The starting design is an antibody Fv, a paired heavy and light variable domain, set against a Mesorhizobium protein that contains a polymerase nucleotidyl transferase domain.

Target sequence: MTAGEIAAYLLGCCGSLGRFESYMFGSTLNGIGEDIDILVVGSVGDALSQLKQELQSASECLPLHILYMQSTEVQHTEFVTREKCVPLTQLASSVAV

Starting design: VH: QVQLVQSGAEVKKPGSSVKVSCKASGGTLSNYSLSWVRQAPGQGLEWMGWIIPNYGLANYAQKFQGRVIITADESSNTAYMELNSLKSEDTAVYYCAKPGLITVEKGGKLDPFNAFIWGQGTMVTVSS VL: DIVLTQTPLSLPVSLGDQASISCRSSQSVSPRIKSPPLHWYLQKPGQSPKLLIYKISNRFSGVPDRFSGSGSGTDFTLKISRVEAEDLGVYFCSQLSPPLPLTFGAGTKLELK

Predicted complex (target, then binder):
């Protein structure tokens, strides 16, 4: 599966993901490595708890490595820029016609 | 429990188009992928494409690329599949399907890899 | 593309028999996919497919325990320990992966001798 295919799969099967900003980073963006690195940005709460359950189920089939951060954490660390994170929606658009 | 209810059977002439609707009740379409699958008489199931309404993303099987358009209307909770330039080979039952959330019990577990919840099917007959 | 090959295409049985249906994929799913989303459906005449087994071996709610699924790699099996009349119909395996081509086996017709 390509990065775009993985992104589309997660967006289409994890219904709570739309309530968060979500990104892929790491070697999977270049088609190498085993782990699929995902960043989820948002606040703790019931929506995050539901998303974690959805992503845990996805992890039964995909080697997901998921990092959860709050928006202030992302801004202070500049993680998105430093790790060259790509939004899942942007990746999924490369699969869509 | 989400249910998918499709529009009624249609008889079409070659070269025309058909637009099949799929309305969700008991839940919303927007958060999950919705696929269209067809089955020609006496044959197996054939995937046509998917849409993720929340993001406006759609993808089509190569066989149908350029002939199929899959859309959704969130306000009516309805998805549509339009197949253009119909041929006799397009005679089939057309199904909409979405990933089912398997709730084992009340307060049960979500499982995004679960199989589809299927509409009842729409027969489209293409004959001259 | 992944091709799912079911054998047999027709399986005549007597009620009470054990039935075994095979689904073989043309290749393993990506090395990144550790447990492929391989499902089994039953379709009766004039009906849409109904889920029996999801993720290789898990019975869907309300499915009797005479149905079991197993397999790994490229080889998967659906077993019915004691066939009943309501079990007759066409069985499909499928792989659900909506950026991968969603694929189905051609079906196995379980029918009375």
């Amino acid at each position: 599966m390509t990065a775009g295919e993985i992104a589309a799969y997660l967006l289409g099967c994890c219904g709570s993901l739309g309530r968060f900003e979500s990104y892929m980073f790491g070697s999977t963006l270049n088609g190498i490595g085993e782990d699929i690195d995902i960043l989820v940005v948002g606040s703790v709460g019931d929506a995050l708890s539901q998303l974690k359950q959805e992503l845990q189920s996805a992890s039964e089939c995909l080697p997901l490595h998921i990092l959860y951060m709050q928006s202030t954490e992302v801004q202070h660390t500049e993680f998105v820029t430093r790790e060259k994170c790509v939004p899942l929606t942007q990746l999924a658009s490369s699969v869509a016609v | 429990q989400v249910q998918l209810v499709q529009s009624g059977a249609e008889v079409k002439k070659p070269g025309s188009s058909v637009k099949v609707s799929c309305k969700a009740s008991g839940g919303t379409l927007s958060n999950y992928s919705l696929s269209w699958v067809r089955q020609a008489p006496g044959q197996g199931l054939e995937w046509m494409g998917w849409i993720i309404p929340n993001y406006g993303l759609a993808n089509y099987a190569q066989k149908f690329q350029g002939r199929v358009i899959i859309t959704a209307d969130e306000s009516s909770n309805t998805a549509y599949m339009e197949l253009n330039s119909l041929k006799s080979e397009d005679t089939a039952v057309y199904y909409c399907a979405k990933p089912g959330l398997i709730t084992v019990e009340k307060g049960g577990k979500l499982d995004p890899f679960n199989a589809f919840i299927w509409g009842q099917g729409t027969m489209v007959t293409v004959s001259s | 593309d992944i091709v799912l090959t079911q054998t047999p295409l027709s399986l005549p049985v007597s009620l009470g028999d054990q039935a075994s249906i095979s689904c073989r994929s043309s290749q393993s799913v990506s090395p990144r996919i550790k447990s492929p989303p391989l499902h089994w459906y039953l379709q009766k005449p004039g009906q849409s497919p109904k889920l029996l087994i999801y993720k290789i071996s898990n019975r869907f709610s309300g499915v009797p325990d005479r149905f079991s699924g197993s397999g790994s790699g490229t080889d998967f099996t659906l077993k019915i320990s004691r066939v009943e009349a309501e079990d007759l119909g066409v069985y499909f395996c499928s792989q659900l992966s909506p950026p991968l081509p969603l694929t189905f086996g051609a079906g196995t017709k379980l029918e009375l001798k």

All structures and outcomes here are computational predictions, not assay results. H: and L: mark the binder's heavy and light chains, each numbered sequentially, and residues without a prefix belong to the target.

The heavy chain's first two binding loops, CDR-H1 and CDR-H2, sit against the target around Leu11 to Gly18. H:Ser33 makes a backbone-to-backbone hydrogen bond with Gly12, and H:Tyr55 lies against Leu11 and Thr89 while hydrogen bonding to the Gly18 backbone. The light chain reaches Met1, Tyr9 and Pro63, and L:Lys55 forms a salt bridge with Glu60. This design is the first lead.

## Variant 1

With H:Leu57 to Lys, H:Leu110 to Ile and H:Phe113 to Gly, does the binder hold the target more tightly?

Prediction: No, binding is weaker.

In CDR-H2, the lysine lies against Ser93 as the leucine does. The two CDR-H3 positions have no lasting contact before or after, and the light chain even gains contacts at Glu60 and Cys61. These contacts do not explain the decline.

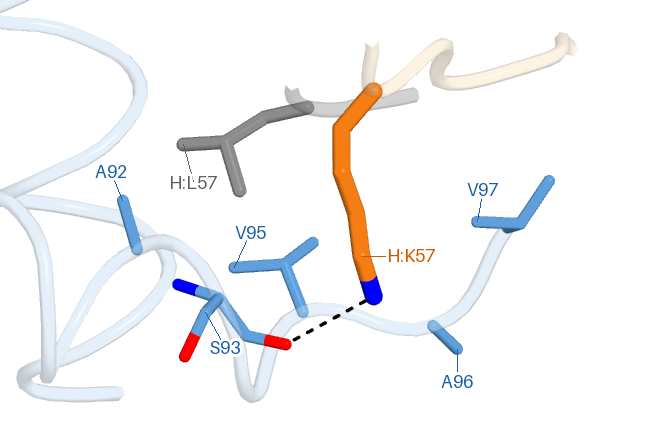
H:Leu57 to Lys near Ser93, with the old side chain gray, the new one orange and target residues blue. Each close-up shows one of several predicted models, with close polar atoms joined by dashes; the text counts only contacts that most of the models share.

## Variant 2

Should we expect H:Ala58 to Thr, H:Leu101 to Asn and L:Pro36 to Ser to boost binding?

Prediction: Yes, a boost is likely.

H:Asn101 in CDR-H3 brushes Gln50 and Gln53, where leucine has no lasting contact, and an amide plausibly suits that polar helix face. L:Ser36 now grazes Glu60 and Cys61, neighboring CDR-L1 residues gain contacts, and H:Thr58 stays at the margin by Ala96. No single replacement can take the credit. All three carry forward into the current lead.

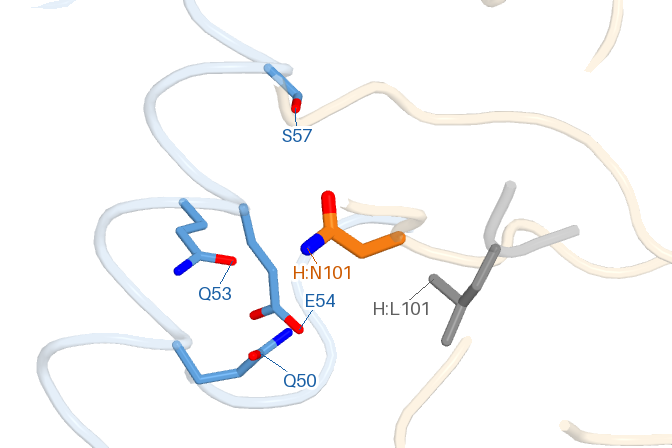
H:Leu101 to Asn beside Gln50, Gln53, Glu54 and Ser57.

## Variant 3

After H:Trp50 to Ser and H:Pro112 to Gly, does the binder attach better than before?

Prediction: No, it attaches far less well.

In the current lead, H:Trp50 of CDR-H2 covers Ala8, and H:Pro112 of CDR-H3 only skims Qln53's side of the target. The variant has no reliable placement. Removing the large ring may leave a cavity, and glycine may loosen the loop.

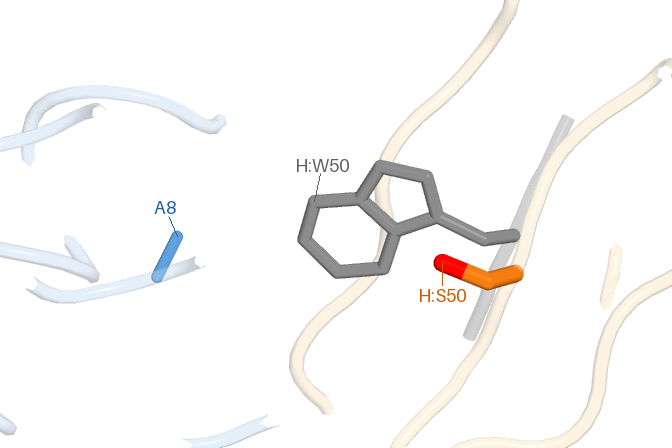
H:Trp50 to Ser near Ala8, with the variant overlaid on the earlier design's pose.

## Variant 4

Is the variant with H:Ser33 to Thr, H:Ile52 to Phe and H:Tyr55 to Arg a stronger binder than the current lead?

Prediction: No, much weaker.

The original residues gather around Leu11, Gly12 and Gly18, and without them the binding position becomes uncertain. Glycine lets a partner approach closely, so extra bulk near Gly12 may be hard to fit. The loss of the tyrosine could matter as much.

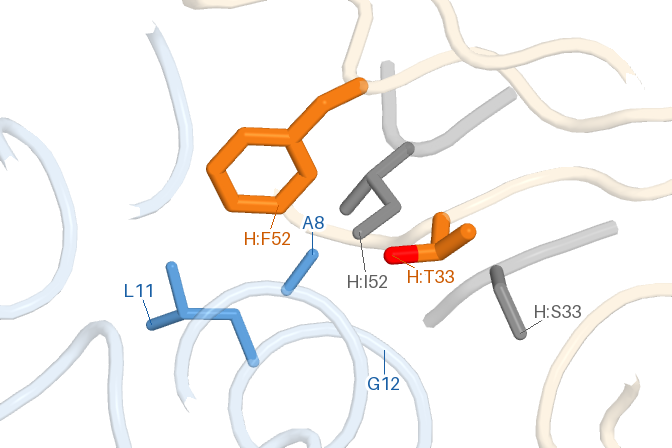
H:Ser33 to Thr and H:Ile52 to Phe by Ala8, Leu11 and Gly12, overlaid on the earlier design's pose.

## Variant 5

Would the binder bind better or worse after H:Leu57 to Pro and H:Pro112 to Val?

Prediction: Much worse, apparently.

H:Leu57 rests against Ala92 in the current lead, while H:Pro112 is peripheral. No trustworthy arrangement emerges for the variant. Proline restricts the backbone, so adding one to CDR-H2 and taking one from CDR-H3 could reshape both loops.

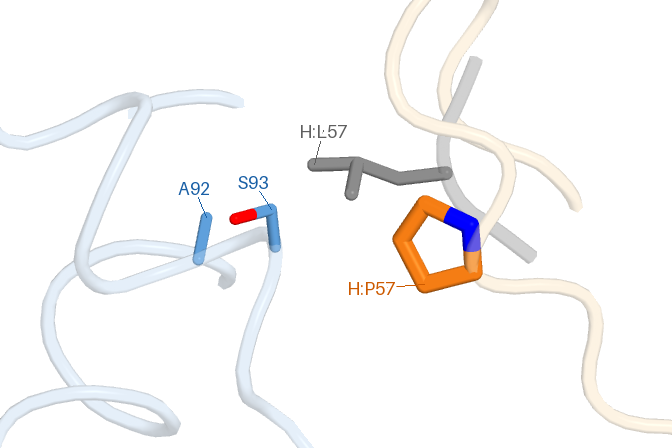
H:Leu57 to Pro near Ala92 and Ser93.

## Variant 6

Do H:Tyr55 to Phe, H:Pro99 to Leu and L:Leu100 to Asn give tighter binding than the current lead?

Prediction: No, binding is far weaker.

The variant finds no convincing fit. Phenylalanine keeps the ring but lacks the hydroxyl that can bond to the Gly18 backbone. H:Pro99 and L:Leu100 only skirt the helix bearing Tyr9, Gly12 and Cys13, though asparagine may be too polar there. The effects cannot be separated.

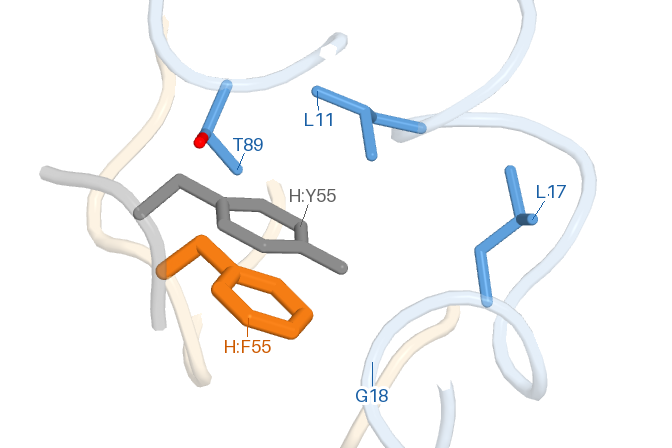
H:Tyr55 to Phe near Leu11, Gly18 and Thr89, overlaid on the earlier design's pose.

## Variant 7

Should we expect a boost from H:Ile52 to Gln and H:Leu57 to Ile?

Prediction: No, expect a steep decline.

Both CDR-H2 positions loosen. H:Gln52 merely grazes Leu11, where isoleucine sits against Leu11 and Gly12, and H:Ile57 trades a solid contact with Ala92 for glancing ones. This patch seems to prefer nonpolar side chains of a particular shape. A new hydrogen bond from L:Arg32 to the Gly33 backbone does not make up the loss.

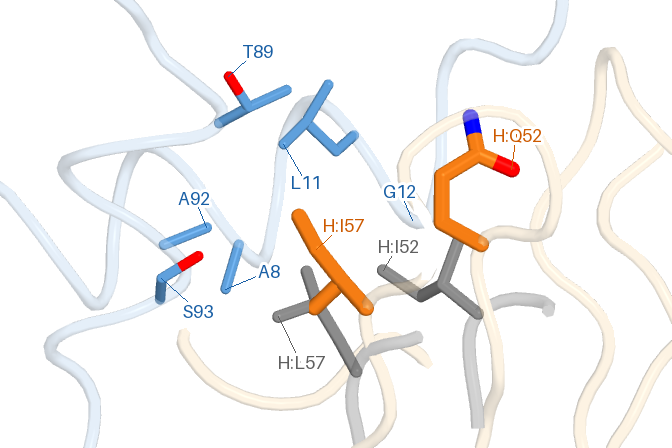
H:Leu57 to Ile and H:Ile52 to Gln near Leu11, Gly12, Thr89 and Ala92.

## Variant 8

With L:Pro98 to Met and L:Pro101 to Ile, does the binder attach better?

Prediction: Yes, it attaches better.

In CDR-L3, L:Met98 keeps the proline's contacts with Met1, Tyr9 and Leu62, a hydrophobic patch suited to a flexible nonpolar chain, but leaves Cys61. L:Ile101 has no lasting contact. The gains lie elsewhere: L:Leu96 meets Tyr9, H:Leu57 reaches Ala96, and H:Asn59 bonds to the Val95 backbone, although L:Pro37 leaves Glu60 and L:Pro99 leaves Met1. Removing the prolines may let the binder reseat. Both replacements join the current lead.

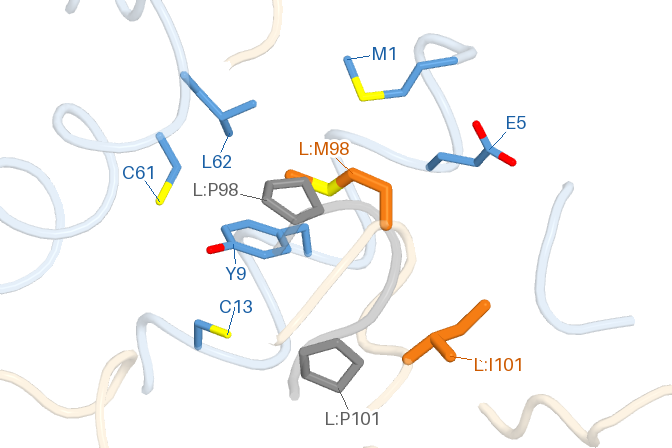
L:Pro98 to Met and L:Pro101 to Ile around Met1, Tyr9, Cys13 and Leu62.

## Variant 9

Do H:Tyr55 to Arg, H:Leu110 to Tyr and L:Pro99 to Arg make a stronger binder?

Prediction: No, a weaker one.

H:Arg55 keeps Thr89 but loses Leu11 and the Gly18 hydrogen bond. Its CDR-H2 neighbors also release Ala8, Val95 and Ala96, suggesting that the tyrosine helps seat the loop. L:Arg99 forms no salt bridge with Glu5 and touches it less than proline does, while H:Tyr110 has no lasting contact.

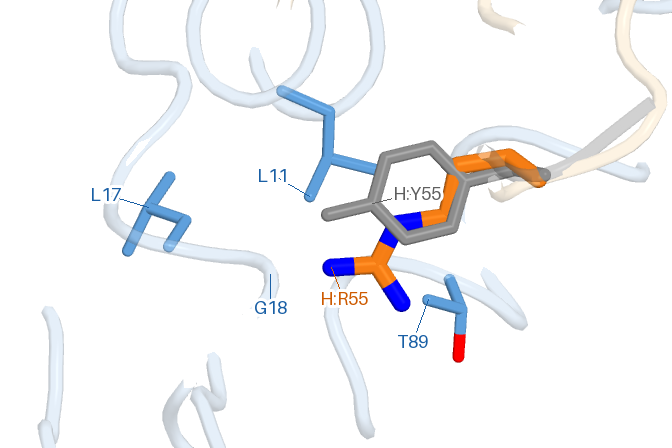
H:Tyr55 to Arg beside Leu11, Gly18 and Thr89.

## Variant 10

Is binding better or worse after H:Tyr55 to Met and H:Phe113 to Met?

Prediction: Worse, by a wide margin.

H:Met55 preserves the contacts with Leu11 and Thr89, but not the hydrogen bond to Gly18. In the current lead, H:Phe113 spans Tyr9, Cys13, Cys14, Ser57 and Ala58, whereas methionine keeps only Cys13 and Ser57. H:Trp50 also leaves Ala8. Hydrophobicity alone seems insufficient to replace this pair of rings.

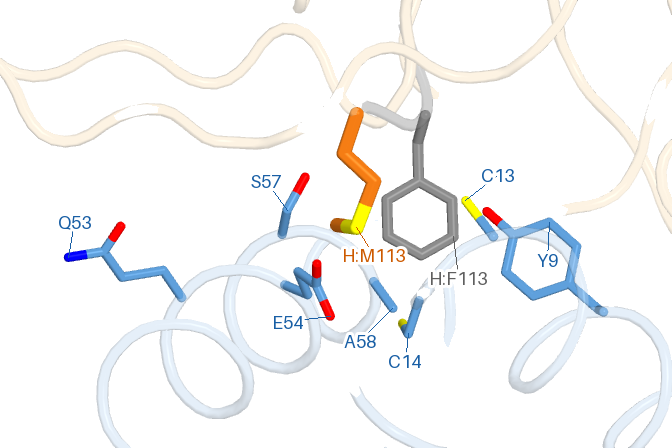
H:Phe113 to Met among Tyr9, Cys13, Cys14, Ser57 and Ala58.

## Variant 11

Does the variant with H:Ser33 to Gly, H:Pro112 to Ala and L:Pro37 to Ala bind more tightly than the current lead?

Prediction: No, binding is weaker.

H:Gly33 keeps the backbone hydrogen bond with Gly12, which needs no side chain, but loses the packing there. The alanines give up a light touch on Cys13 and the CDR-L1 contact with Cys61. Trimming these side chains probably costs more than is gained by H:Asn114 bonding to Tyr9 and L:Lys55 lying against Glu60.

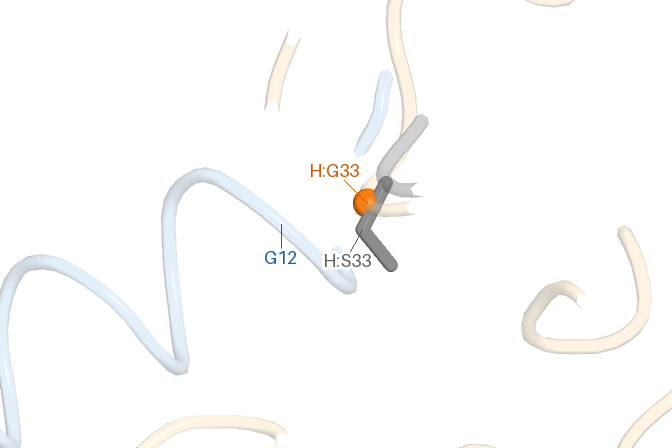
H:Ser33 to Gly next to Gly12.

## Variant 12

Should H:Asn31 to Thr, H:Tyr32 to Glu and L:Pro37 to Ala boost binding?

Prediction: No, expect a large decline.

In the current lead, H:Asn31 and H:Tyr32 of CDR-H1 lie against Gly15, and the tyrosine also covers Cys13 and hydrogen bonds to Glu54. The variant cannot be placed with confidence. Glutamate would bring a negative charge toward Glu54, so repulsion is a plausible contributor, along with the loss of L:Pro37 beside Cys61.

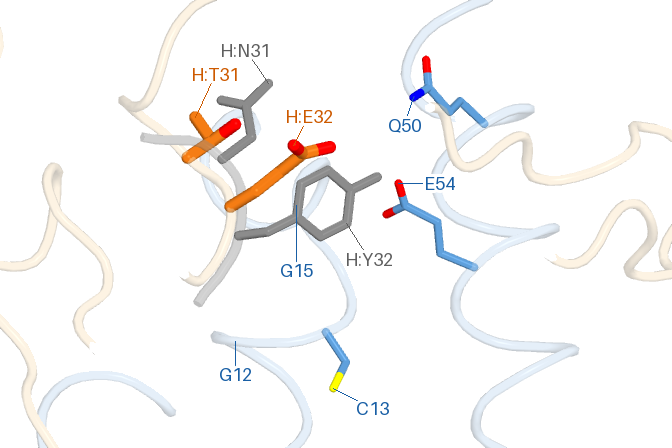
H:Tyr32 to Glu and H:Asn31 to Thr near Cys13, Gly15 and Glu54, overlaid on the earlier design's pose.

## Variant 13

After H:Tyr32 to Arg, H:Pro99 to Ala and L:Leu100 to Phe, does the binder attach better?

Prediction: No, it attaches much less well.

H:Arg32 forms a salt bridge with Glu54 and bonds to the Cys13 backbone, but leaves Gly15. H:Ala99 loses a faint contact with Gly12, L:Phe100 shifts from Ala8 toward Cys13, and CDR-H2 releases Val95 and Ala96. A complementary charge apparently cannot offset the disturbed fit.

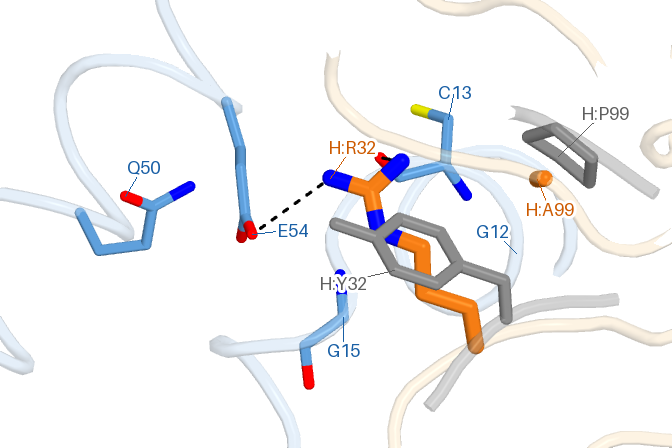
H:Tyr32 to Arg and H:Pro99 to Ala near Gly12, Cys13, Gly15 and Glu54.

## Variant 14

Is the variant with H:Leu57 to Lys and L:Ile33 to Met stronger than the current lead?

Prediction: No, far weaker.

H:Lys57 bonds to the Val95 backbone but abandons the leucine's packing against Ala92, Ser93 and Ala96, a mostly nonpolar surface that probably suits a charge poorly. CDR-H2 also loses its Ala8 contact and its earlier bonds to Gly18 and Val95. In CDR-L1, L:Met33 only brushes Cys61 and Leu62, where isoleucine sits against Met1 and Leu62.

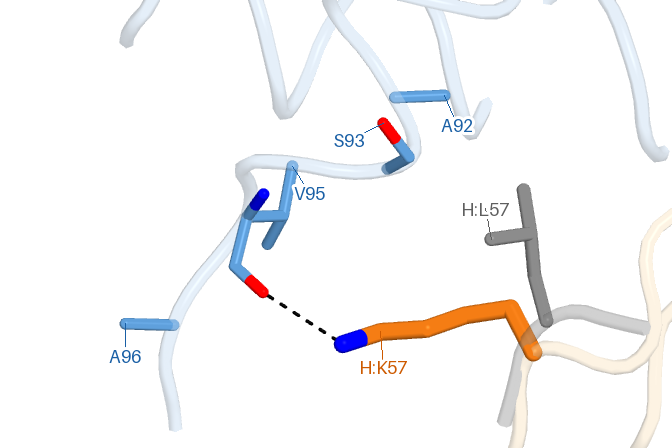
H:Leu57 to Lys beside Ala92, Ser93, Val95 and Ala96.

## Variant 15

Would the binder do better or worse with L:Arg32 to Ile, L:Pro37 to Thr and L:Leu100 to Ile?

Prediction: Neither, binding should be similar.

L:Ile32 gives up the arginine's hydrogen bonds to Thr28 and Gly33 and its contact with Glu34, but keeps Pro63 and gains Met1. L:Thr37 retains Cys61, L:Ile100 retains Tyr9 and Gly12 without Ala8, and L:Ser36 bonds to the Glu60 backbone. Gains and losses may cancel. The current lead stays.

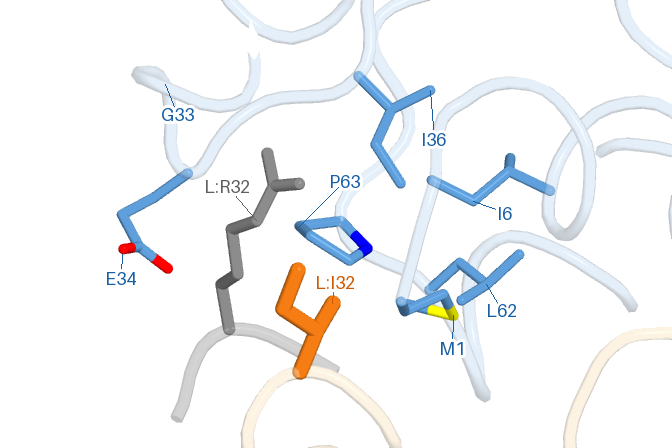
L:Arg32 to Ile near Met1, Gly33, Glu34 and Pro63.

## Variant 16

With H:Tyr55 to Gly, H:Leu110 to Pro and H:Phe113 to Val, is binding tighter?

Prediction: No, it is much weaker.

H:Gly55 retains none of the tyrosine's contacts, and H:Val113 reaches only Ser57. H:Pro110 skims Gln53 just as leucine does, while H:Asn59 loses its bond to Val95. The likeliest cost is the surface left uncovered when both rings go.

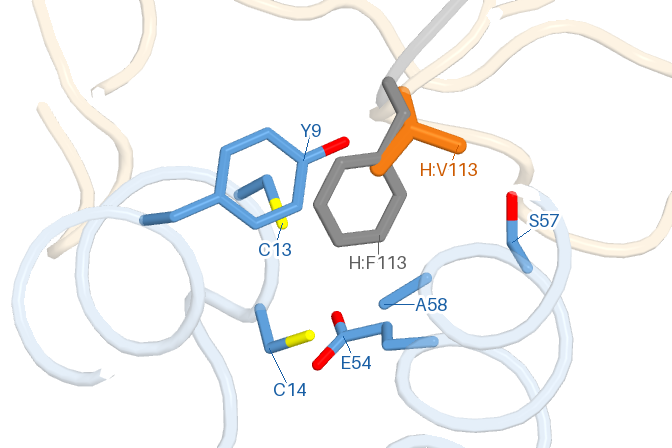
H:Phe113 to Val near Tyr9, Cys13, Cys14 and Ser57.

## Variant 17

Should we expect stronger binding from H:Ser33 to Ile, H:Phe113 to Ile and L:Leu100 to Ile?

Prediction: No, expect a decline.

H:Ile33 keeps both the backbone bond and the packing at Gly12, so some bulk fits here. H:Ile113 holds Tyr9, Cys13 and Ser57 but misses Cys14 and Ala58, and L:Ile100 loses Gly12. Isoleucine's branching near the backbone may limit its reach at these two positions.

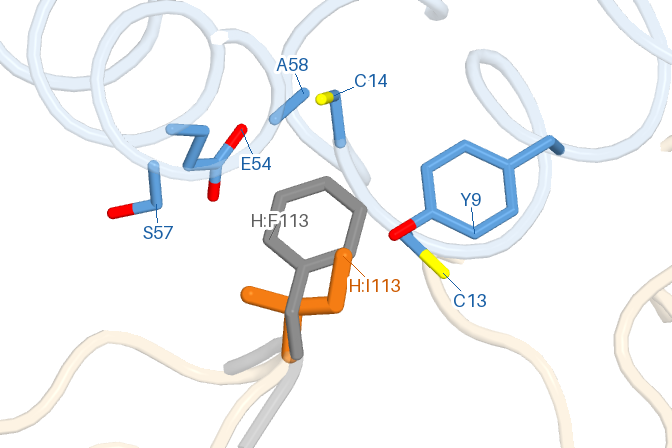
H:Phe113 to Ile among Tyr9, Cys13, Cys14, Ser57 and Ala58.

## Variant 18

After H:Ile52 to Leu, H:Pro99 to Leu and L:Ile33 to Phe, does the binder attach better than the current lead?

Prediction: Yes, it attaches better.

L:Phe33 leaves Met1 and settles against Tyr9, Cys61 and Leu62, a hydrophobic surface suited to a ring. H:Leu99 rests on Cys13, where proline only grazes Gly12, while H:Leu52 makes lighter contact than isoleucine. H:Tyr32 gains Cys14, and CDR-H3 adds hydrogen bonds to Ser57 and Cys13. The credit cannot be divided, but H:Pro99 to Leu also appears in variant 6, so its companions probably drive that decline. All three replacements carry forward.

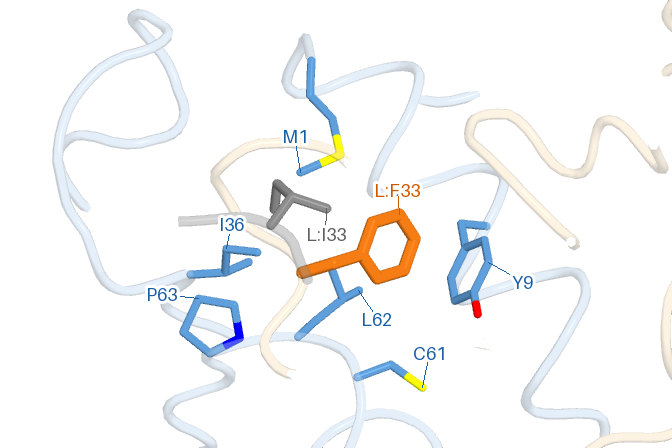
L:Ile33 to Phe near Met1, Tyr9, Cys61 and Leu62.

## The final design

Variant 18, which builds on variants 2 and 8, is the best design overall. It has a confidently modelled interface and is predicted to bind far better than the start.

Final design: VH: QVQLVQSGAEVKKPGSSVKVSCKASGGTLSNYSLSWVRQAPGQGLEWMGWILPNYGLTNYAQKFQGRVIITADESSNTAYMELNSLKSEDTAVYYCAKLGNITVEKGGKLDPFNAFIWGQGTMVTVSS VL: DIVLTQTPLSLPVSLGDQASISCRSSQSVSPRFKSSPLHWYLQKPGQSPKLLIYKISNRFSGVPDRFSGSGSGTDFTLKISRVEAEDLGVYFCSQLSMPLILTFGAGTKLELK

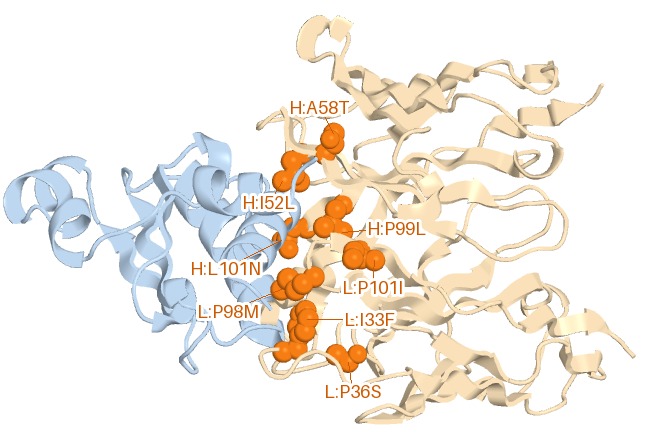
The final complex, with the target pale blue, the binder pale orange and side chains that differ from the start as orange spheres.

## What this target wants

The predictions favor close coverage of the target from Ala8 to Gly18, though the grouped replacements make each position's role an inference. H:Ser33 pairs with the Gly12 backbone, flanked by H:Trp50 on Ala8 and H:Leu99 on Cys13. Tyrosine is favored at H:32 and H:55, where it combines a broad ring with a hydrogen bond to Glu54 or Gly18.

The patch of Met1, Tyr9, Cys61 and Leu62 favors nonpolar partners such as L:Phe33 and L:Met98, with L:Leu100 alongside on Tyr9. Leucine suits H:57 against Ala92, Ser93 and Ala96, and H:52 appears to need an aliphatic side chain. Toward Glu54 and Ser57, the final model uses polar H:Asn101 and backbone hydrogen bonds from H:Pro112 and H:Phe113. L:Arg32 appears more replaceable, despite its hydrogen bonds.

The predictions disfavor putting a charge at H:32, H:55 or H:57, shrinking H:Trp50, and replacing H:Pro112 or H:Phe113. A new salt bridge or hydrogen bond is not expected to improve binding if the surrounding packing is lost.